Biochemist: A lone phenylalanine sits among the mostly charged side chains of this helical site on a bacterial HEPN domain-containing protein.

The target sequence is: MRDEIKNMLEKAERKLKSAKKLFEIGEYEDAVSRAYYAVFHAISAVLLSKGLTFSKHAQVIGAFNKEFIKTGVFPKDFTKILTRLYEDRQTGDYSYTEFPDEETTAQDIEDAQRVLSACKKYLLKLK

The starting nanobody, numbered sequentially along its chain, is: QVQLQESGGGLVQAGESLRLSCAASGGTISKYAMGWFRQAPGKEREFVASITRPSGRTYAMDFVKGRFTISRDNSKNTLYLQMNSLKPEDTAVYYCAAARLALEPYLPSEYDYWGQGTQVTVSS

The predicted pose of the binder on its target:
Amino acid sequence: MRDEIKNMLEKAERKLKSAKKLFEIGEYEDAVSRAYYAVFHAISAVLLSKGLTFSKHAQVIGAFNKEFIKTGVFPKDFTKILTRLYEDRQTGDYSYTEFPDEETTAQDIEDAQRVLSACKKYLLKLK
Amino acid sequence: QVQLQESGGGLVQAGESLRLSCAASGGTISKYAMGWFRQAPGKEREFVASITRPSGRTYAMDFVKGRFTISRDNSKNTLYLQMNSLKPEDTAVYYCAAARLALEPYLPSEYDYWGQGTQVTVSS
């Protein structure tokens, strides 16, 4: 595994640990943001393993969906997970009236862990 | 704070079954990731099985897969470990554990609340 990809996975893991800590103290907006960024780094690492990089978040998500989800490399339900995590981060960053609750935040963190674990397993098999 | 108490341990013959219970109080078990760990004398505490929060997915170690089943009954606020086809190697103190979230459920450090343990002894 290339050093850059290893570093991206380590960053993803740190973001998810931060999400758990923020969740435990009731900081749900920040926790949802960290869960999203954990997934973003993980899928970016998978894209980089195929030589693909993008400058915009929507491009990263779109490319991962096209190259890895629609092709059957990752479970099809990951499309909905990625979309929801992206939207929940957007709402948390810009909404003054809609806030994630405990159960939404717990679900986002669990789903982020699922995606991160799948990305790590995929990258370890490439050696 | 949630408090956990295990029960159902004892002495059994190899090949027999036991069901361990972990009664929770001071908190609702559906709001916790929960797990079973075991510790034999002179060994480190070992992950057995877990159930995630909030989706309720279960995981178990290969050495118990097919023999042990983790489950919960939310109406009784109780976690269970059904242990079938017991072997002398399964002899240990069994612990129930809980956390609001467990990212790596096989690690004891992920869990904040622990029971006192129940002894399971399997004779040959």

Structural biologist: All the structures and binding changes here are computed predictions, not observations.

Biochemist: What comes of T to A at position 28, P to Y at 54 and L to V at 103?

Structural biologist: This mutant is predicted to diminish binding sharply, with no reliable pose. In the parent sequence, CDR1's T28 makes no steady contact, CDR2's P54 rests on target A106, Q107 and E110, and CDR3's L103 lies against target L16, K17, K20 and Q113. No single substitution can be blamed.

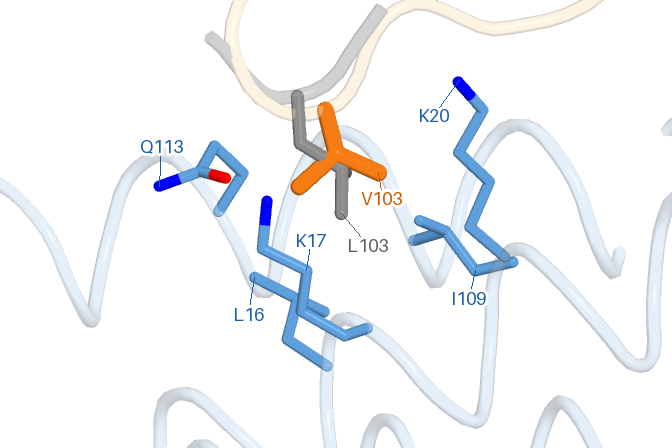
L to V at 103 near target L16, K17, K20 and Q113, with the old side chain gray, the new orange and target residues blue. Each close-up shows one of several predicted models, with close polar atoms joined by dashes; the text goes by what most predictions agree on, which may be fewer bonds.

Biochemist: And in CDR2, R to K at 53, S to Y at 55 and R to D at 57?

Structural biologist: They are predicted to diminish binding greatly, leaving placement uncertain. The parent's R53 forms salt bridges with target E102 and E103, while S55 hydrogen-bonds to target E110 and R57 pairs with it. Aspartate at 57 might repel that glutamate.

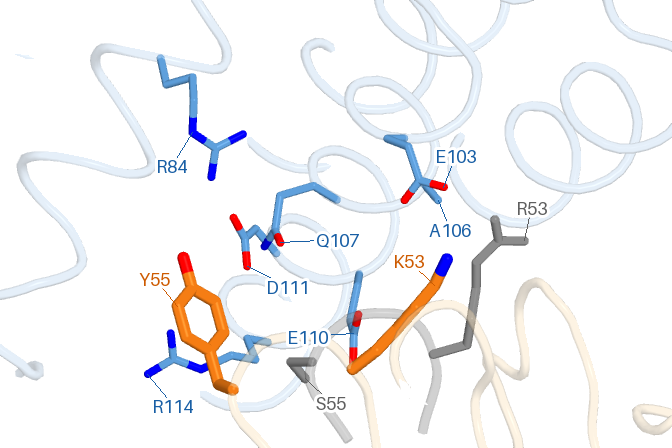
R to K at 53 and S to Y at 55, near target E103, Q107 and E110.

Biochemist: How about T to I at 52, S to A at 55 and R to F at 100?

Structural biologist: Again, the combination is predicted to diminish binding steeply, without a dependable structure. It removes the CDR2 hydroxyls that bond to target E110, plus CDR3's salt bridge from R100 to target E102, probably leaving those acids short of partners.

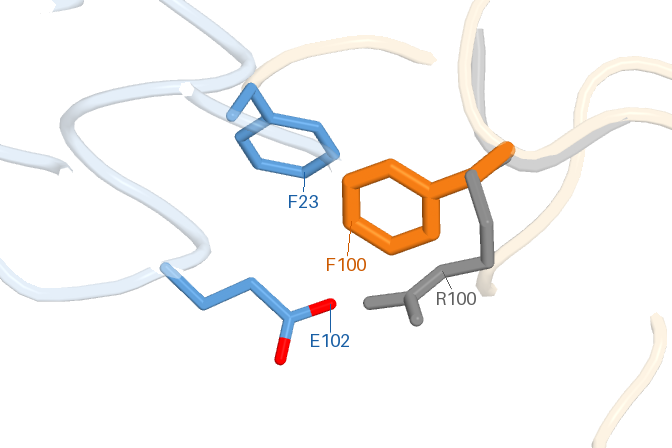
R to F at 100, overlaid on the parent's pose, beside target F23 and E102.

Biochemist: What about CDR3's L to I at 101, A to L at 102 and L to V at 103?

Structural biologist: These are predicted to boost binding, and become part of the parent sequence. I101 keeps leucine's backbone hydrogen bond to target K20 and contacts with F23 and I109, and adds packing against K20 and A106. Its branched shape may suit this nonpolar patch, though its contribution isn't isolated. Binder 102 makes only glancing contact either way, V103 gives up target Q113, and the binder's own E110 trades its salt bridge with target K20 for packing.

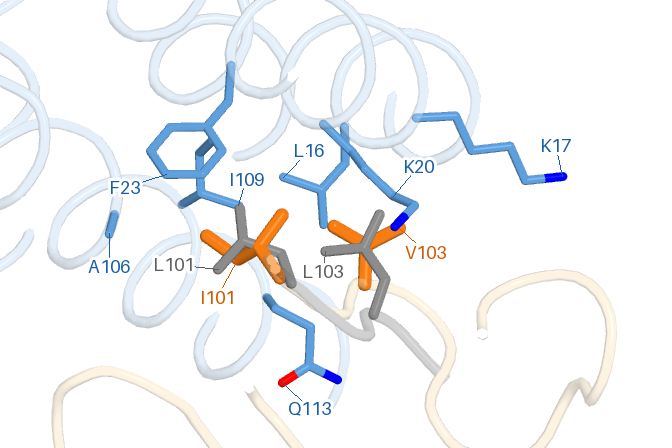
L to I at 101 and L to V at 103, near target L16, K20, F23 and I109.

Biochemist: What happens with P to Y at 54 and S to T at 55?

Structural biologist: The pair is predicted to diminish binding heavily, and no convincing complex emerges. Beside the packed P54, the parent's S55 hydrogen-bonds to target Q107 and E110. Threonine keeps a hydroxyl, but its methyl might crowd that spot.

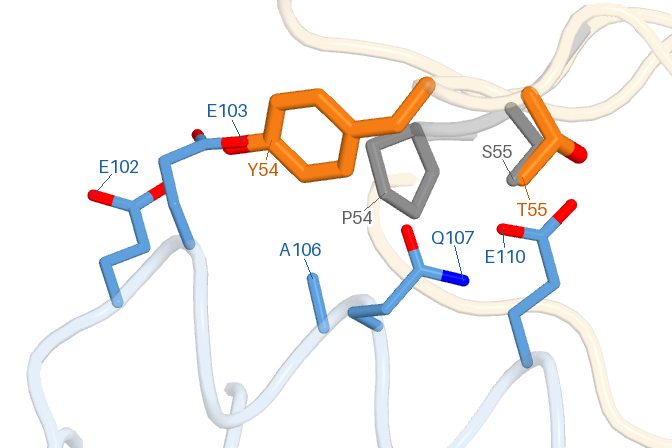
P to Y at 54 and S to T at 55, overlaid on the parent's pose, near target A106, Q107 and E110.

Biochemist: Take T to A at 28, R to Y at 53 and I to L at 101.

Structural biologist: That set is predicted to diminish binding severely, with the pose unresolved. It gives up R53's salt bridges to target E102 and E103 and reshapes the side chain against target F23. Leucine worked at 101 in the starting design, so the contacts offer no simple explanation.

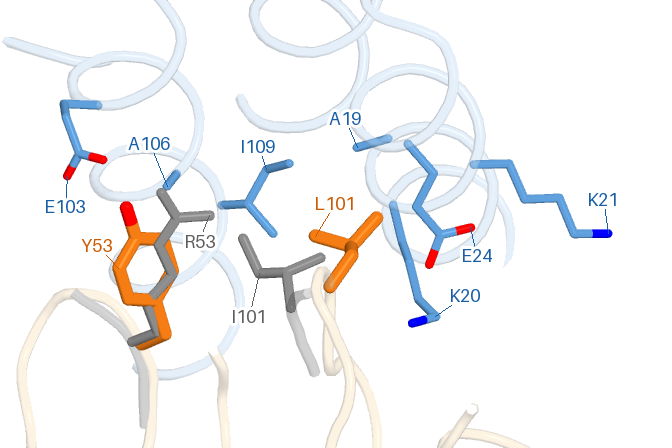
I to L at 101 and R to Y at 53, overlaid on the parent's pose, near target K20, E103 and I109.

Biochemist: And R to Y at 53, P to Y at 54 and E to D at 104?

Structural biologist: Together they are predicted to boost binding, so all are carried forward. Y53 exchanges arginine's salt bridges for packing on target F23 and A106 and a hydrogen bond to E102. Y54 covers target E103, A106 and Q107, and both tyrosines make backbone hydrogen bonds with target E110. In CDR3, D104 loses a salt bridge to target K17 but escapes the like charge of E13. Binder K31 now pairs with target E102, and Y59 bonds to target Q113. Each tyrosine appeared in weaker mutants, so context seems to matter.

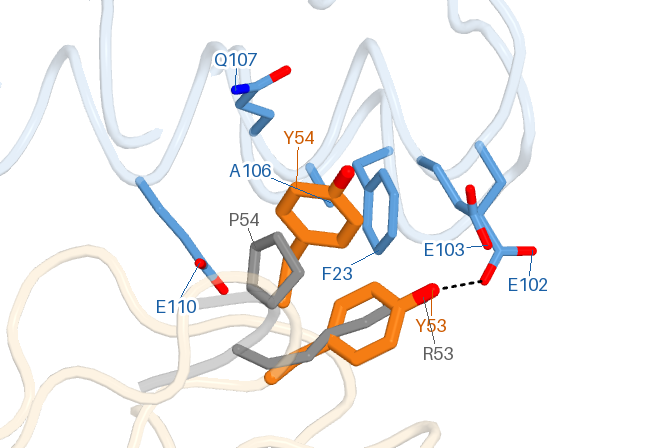
R to Y at 53 and P to Y at 54, near target F23, E102, A106 and E110.

Biochemist: How do R to N at 57, Y to F at 59 and V to D at 103 fare?

Structural biologist: They are predicted to diminish binding drastically, with no settled arrangement. CDR2 loses R57's salt bridge, now to target D111, and the Y59 hydroxyl that bonds to target Q113. Aspartate at 103 would also put charge against the target's nonpolar L16.

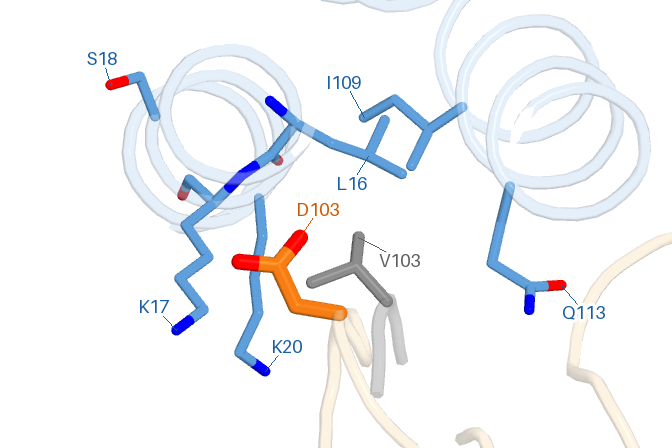
V to D at 103, overlaid on the parent's pose, near target L16, K17 and K20.

Biochemist: What of K to P at 31, T to S at 52 and R to L at 100?

Structural biologist: This mutant is predicted to diminish binding strongly, and cannot be placed with confidence. CDR1's K31 and CDR3's R100 both pair with target E102, so losing both charges is a plausible cause. Serine also trims T52, which rests on target E110.

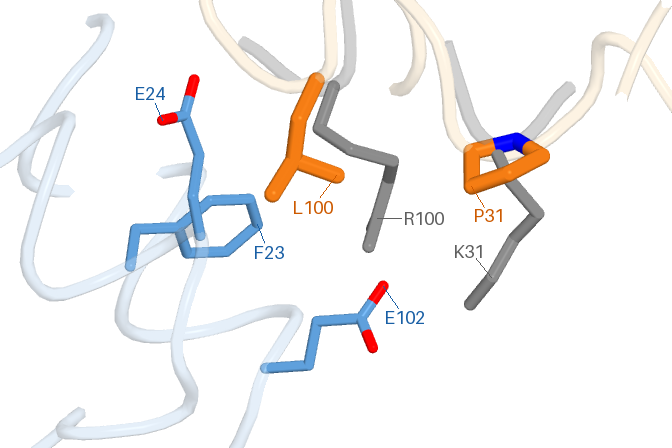
R to L at 100 and K to P at 31, overlaid on the parent's pose, near target F23 and E102.

Biochemist: Suppose we have T to S at 52, Y to R at 54 and Y to H at 59.

Structural biologist: Those are predicted to diminish binding by a wide margin, leaving the geometry unclear. Despite nearby acids, arginine may poorly replace Y54's ring across target E103, A106 and Q107, and the shorter histidine may miss target Q113.

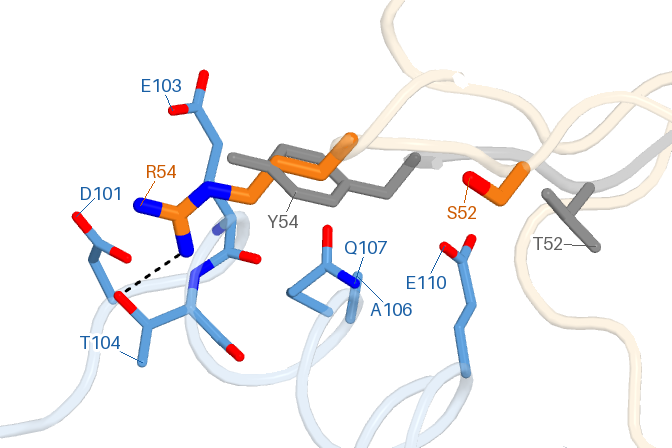
Y to R at 54 and T to S at 52, near target E103, Q107 and E110.

Biochemist: And Y to W at 54 with V to T at 103?

Structural biologist: This pair is predicted to boost binding, giving a new parent sequence. W54 preserves tyrosine's contacts and adds a hydrogen bond to target Q107, plausibly through its indole NH. T103, similar in shape to valine, stays against target L16 and K20 but leaves K17. Either could be responsible.

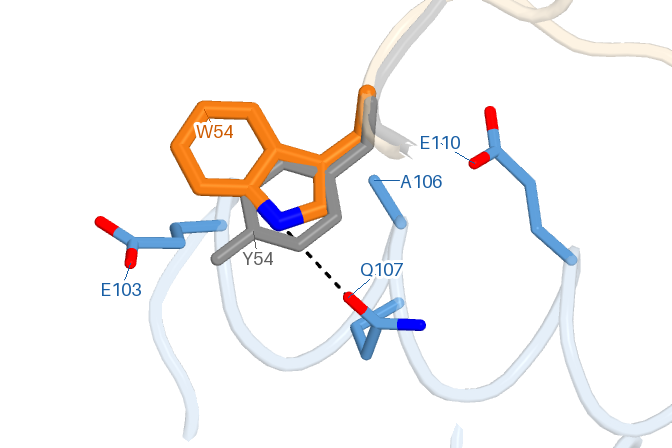
Y to W at 54, beside target E103, A106, Q107 and E110.

Biochemist: What follows from Y to F at 53, T to E at 103 and E to W at 110?

Structural biologist: They are predicted to diminish binding substantially, without a trustworthy pose. Phenylalanine lacks Y53's hydroxyl for bonding to target E102, glutamate brings charge beside target L16, and tryptophan may be too bulky where CDR3's E110 meets target K20.

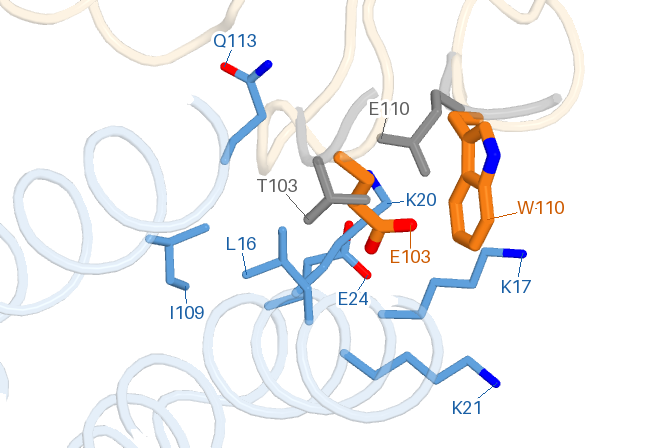
T to E at 103 and E to W at 110, overlaid on the parent's pose, near target L16, K17 and K20.

Biochemist: Consider K to R at 31, I to F at 101 and L to D at 107.

Structural biologist: The mutant is predicted to diminish binding sharply, and its position is undetermined. Arginine keeps K31's charge, and CDR3's L107 has no steady contact. That casts suspicion on phenylalanine, which may overfill I101's place among target K20, F23, A106 and I109.

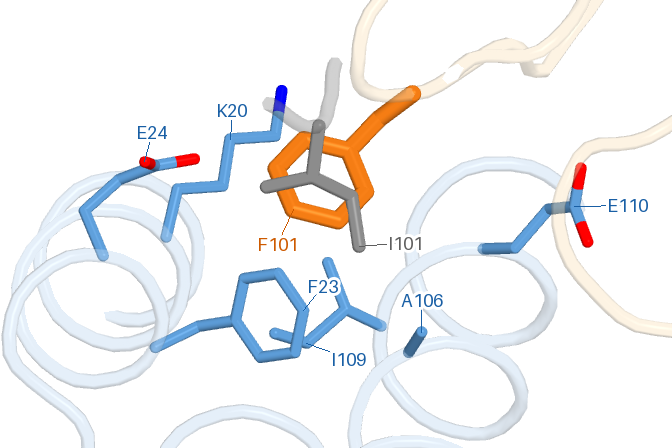
I to F at 101, among target K20, F23, A106 and I109.

Biochemist: How about T to F at 52, R to Y at 57 and Y to F at 59?

Structural biologist: These are predicted to diminish binding greatly, yielding no credible complex. T52 only brushes target E110, and R57 lies against target R114 despite their like charges. Rings there may crowd CDR2, while Y59's bond to target Q113 is again forfeited.

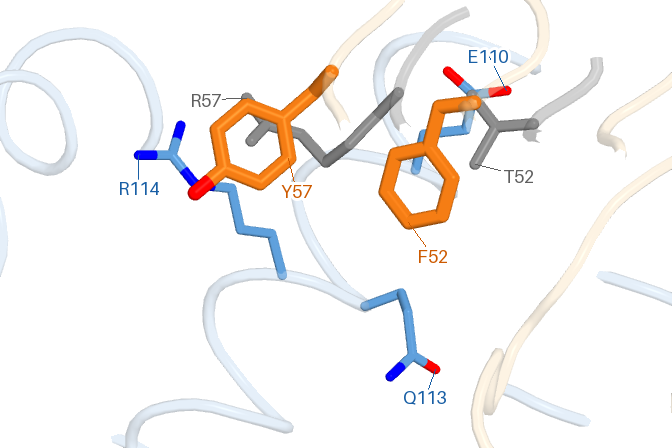
R to Y at 57 and T to F at 52, near target E110, Q113 and R114.

Biochemist: And T to I at 52, I to D at 101 and P to D at 105?

Structural biologist: The combination is predicted to diminish binding steeply, with no clear pose. Burying aspartate against target F23 and I109 is probably costly, and CDR3 also loses the proline that leans on target Q113.

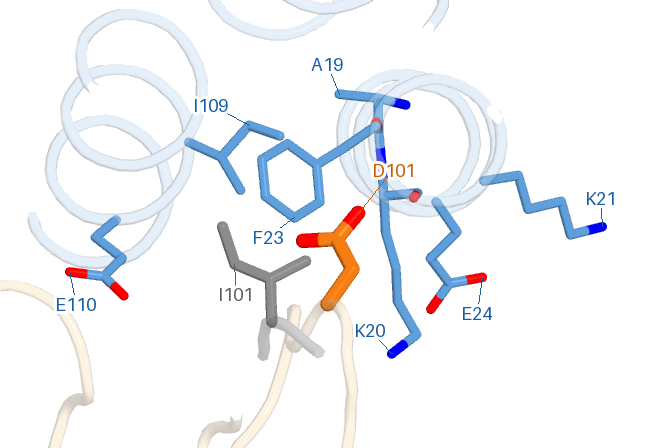
I to D at 101, overlaid on the parent's pose, near target K20, F23 and I109.

Biochemist: Which design comes out best?

Structural biologist: The one carrying Y53, W54, I101, L102, T103 and D104, which is predicted to boost binding greatly over the start, with a confidently modelled interface.

Its sequence is: QVQLQESGGGLVQAGESLRLSCAASGGTISKYAMGWFRQAPGKEREFVASITYWSGRTYAMDFVKGRFTISRDNSKNTLYLQMNSLKPEDTAVYYCAAARILTDPYLPSEYDYWGQGTQVTVSS

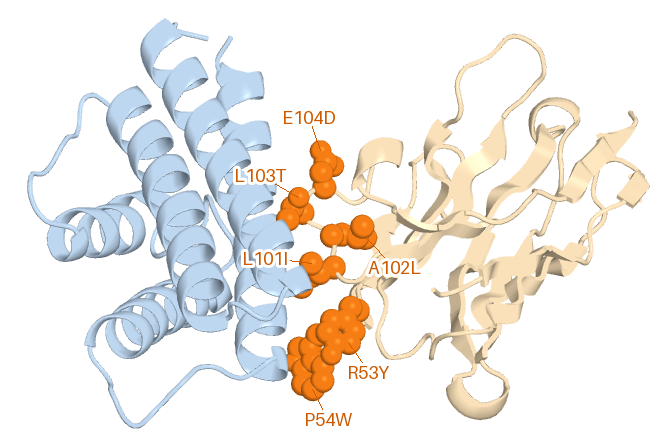
The final complex, with the target pale blue, the binder pale orange and side chains that differ from the start as orange spheres.

Biochemist: So what does this target want?

Structural biologist: The predictions favor a branched aliphatic residue at binder 101 against target F23 and I109, hydrogen-bonding aromatics at 53 and 54 around target A106, and a compact, uncharged residue at 103 beside target L16. They favor keeping the binder's K31 and R100 for target E102, S55 for target E110 and Y59 for target Q113. They argue against acids at 101 or 103, a ring at 101 and stripping away those polar partners, though each warning comes from substitutions made in combination.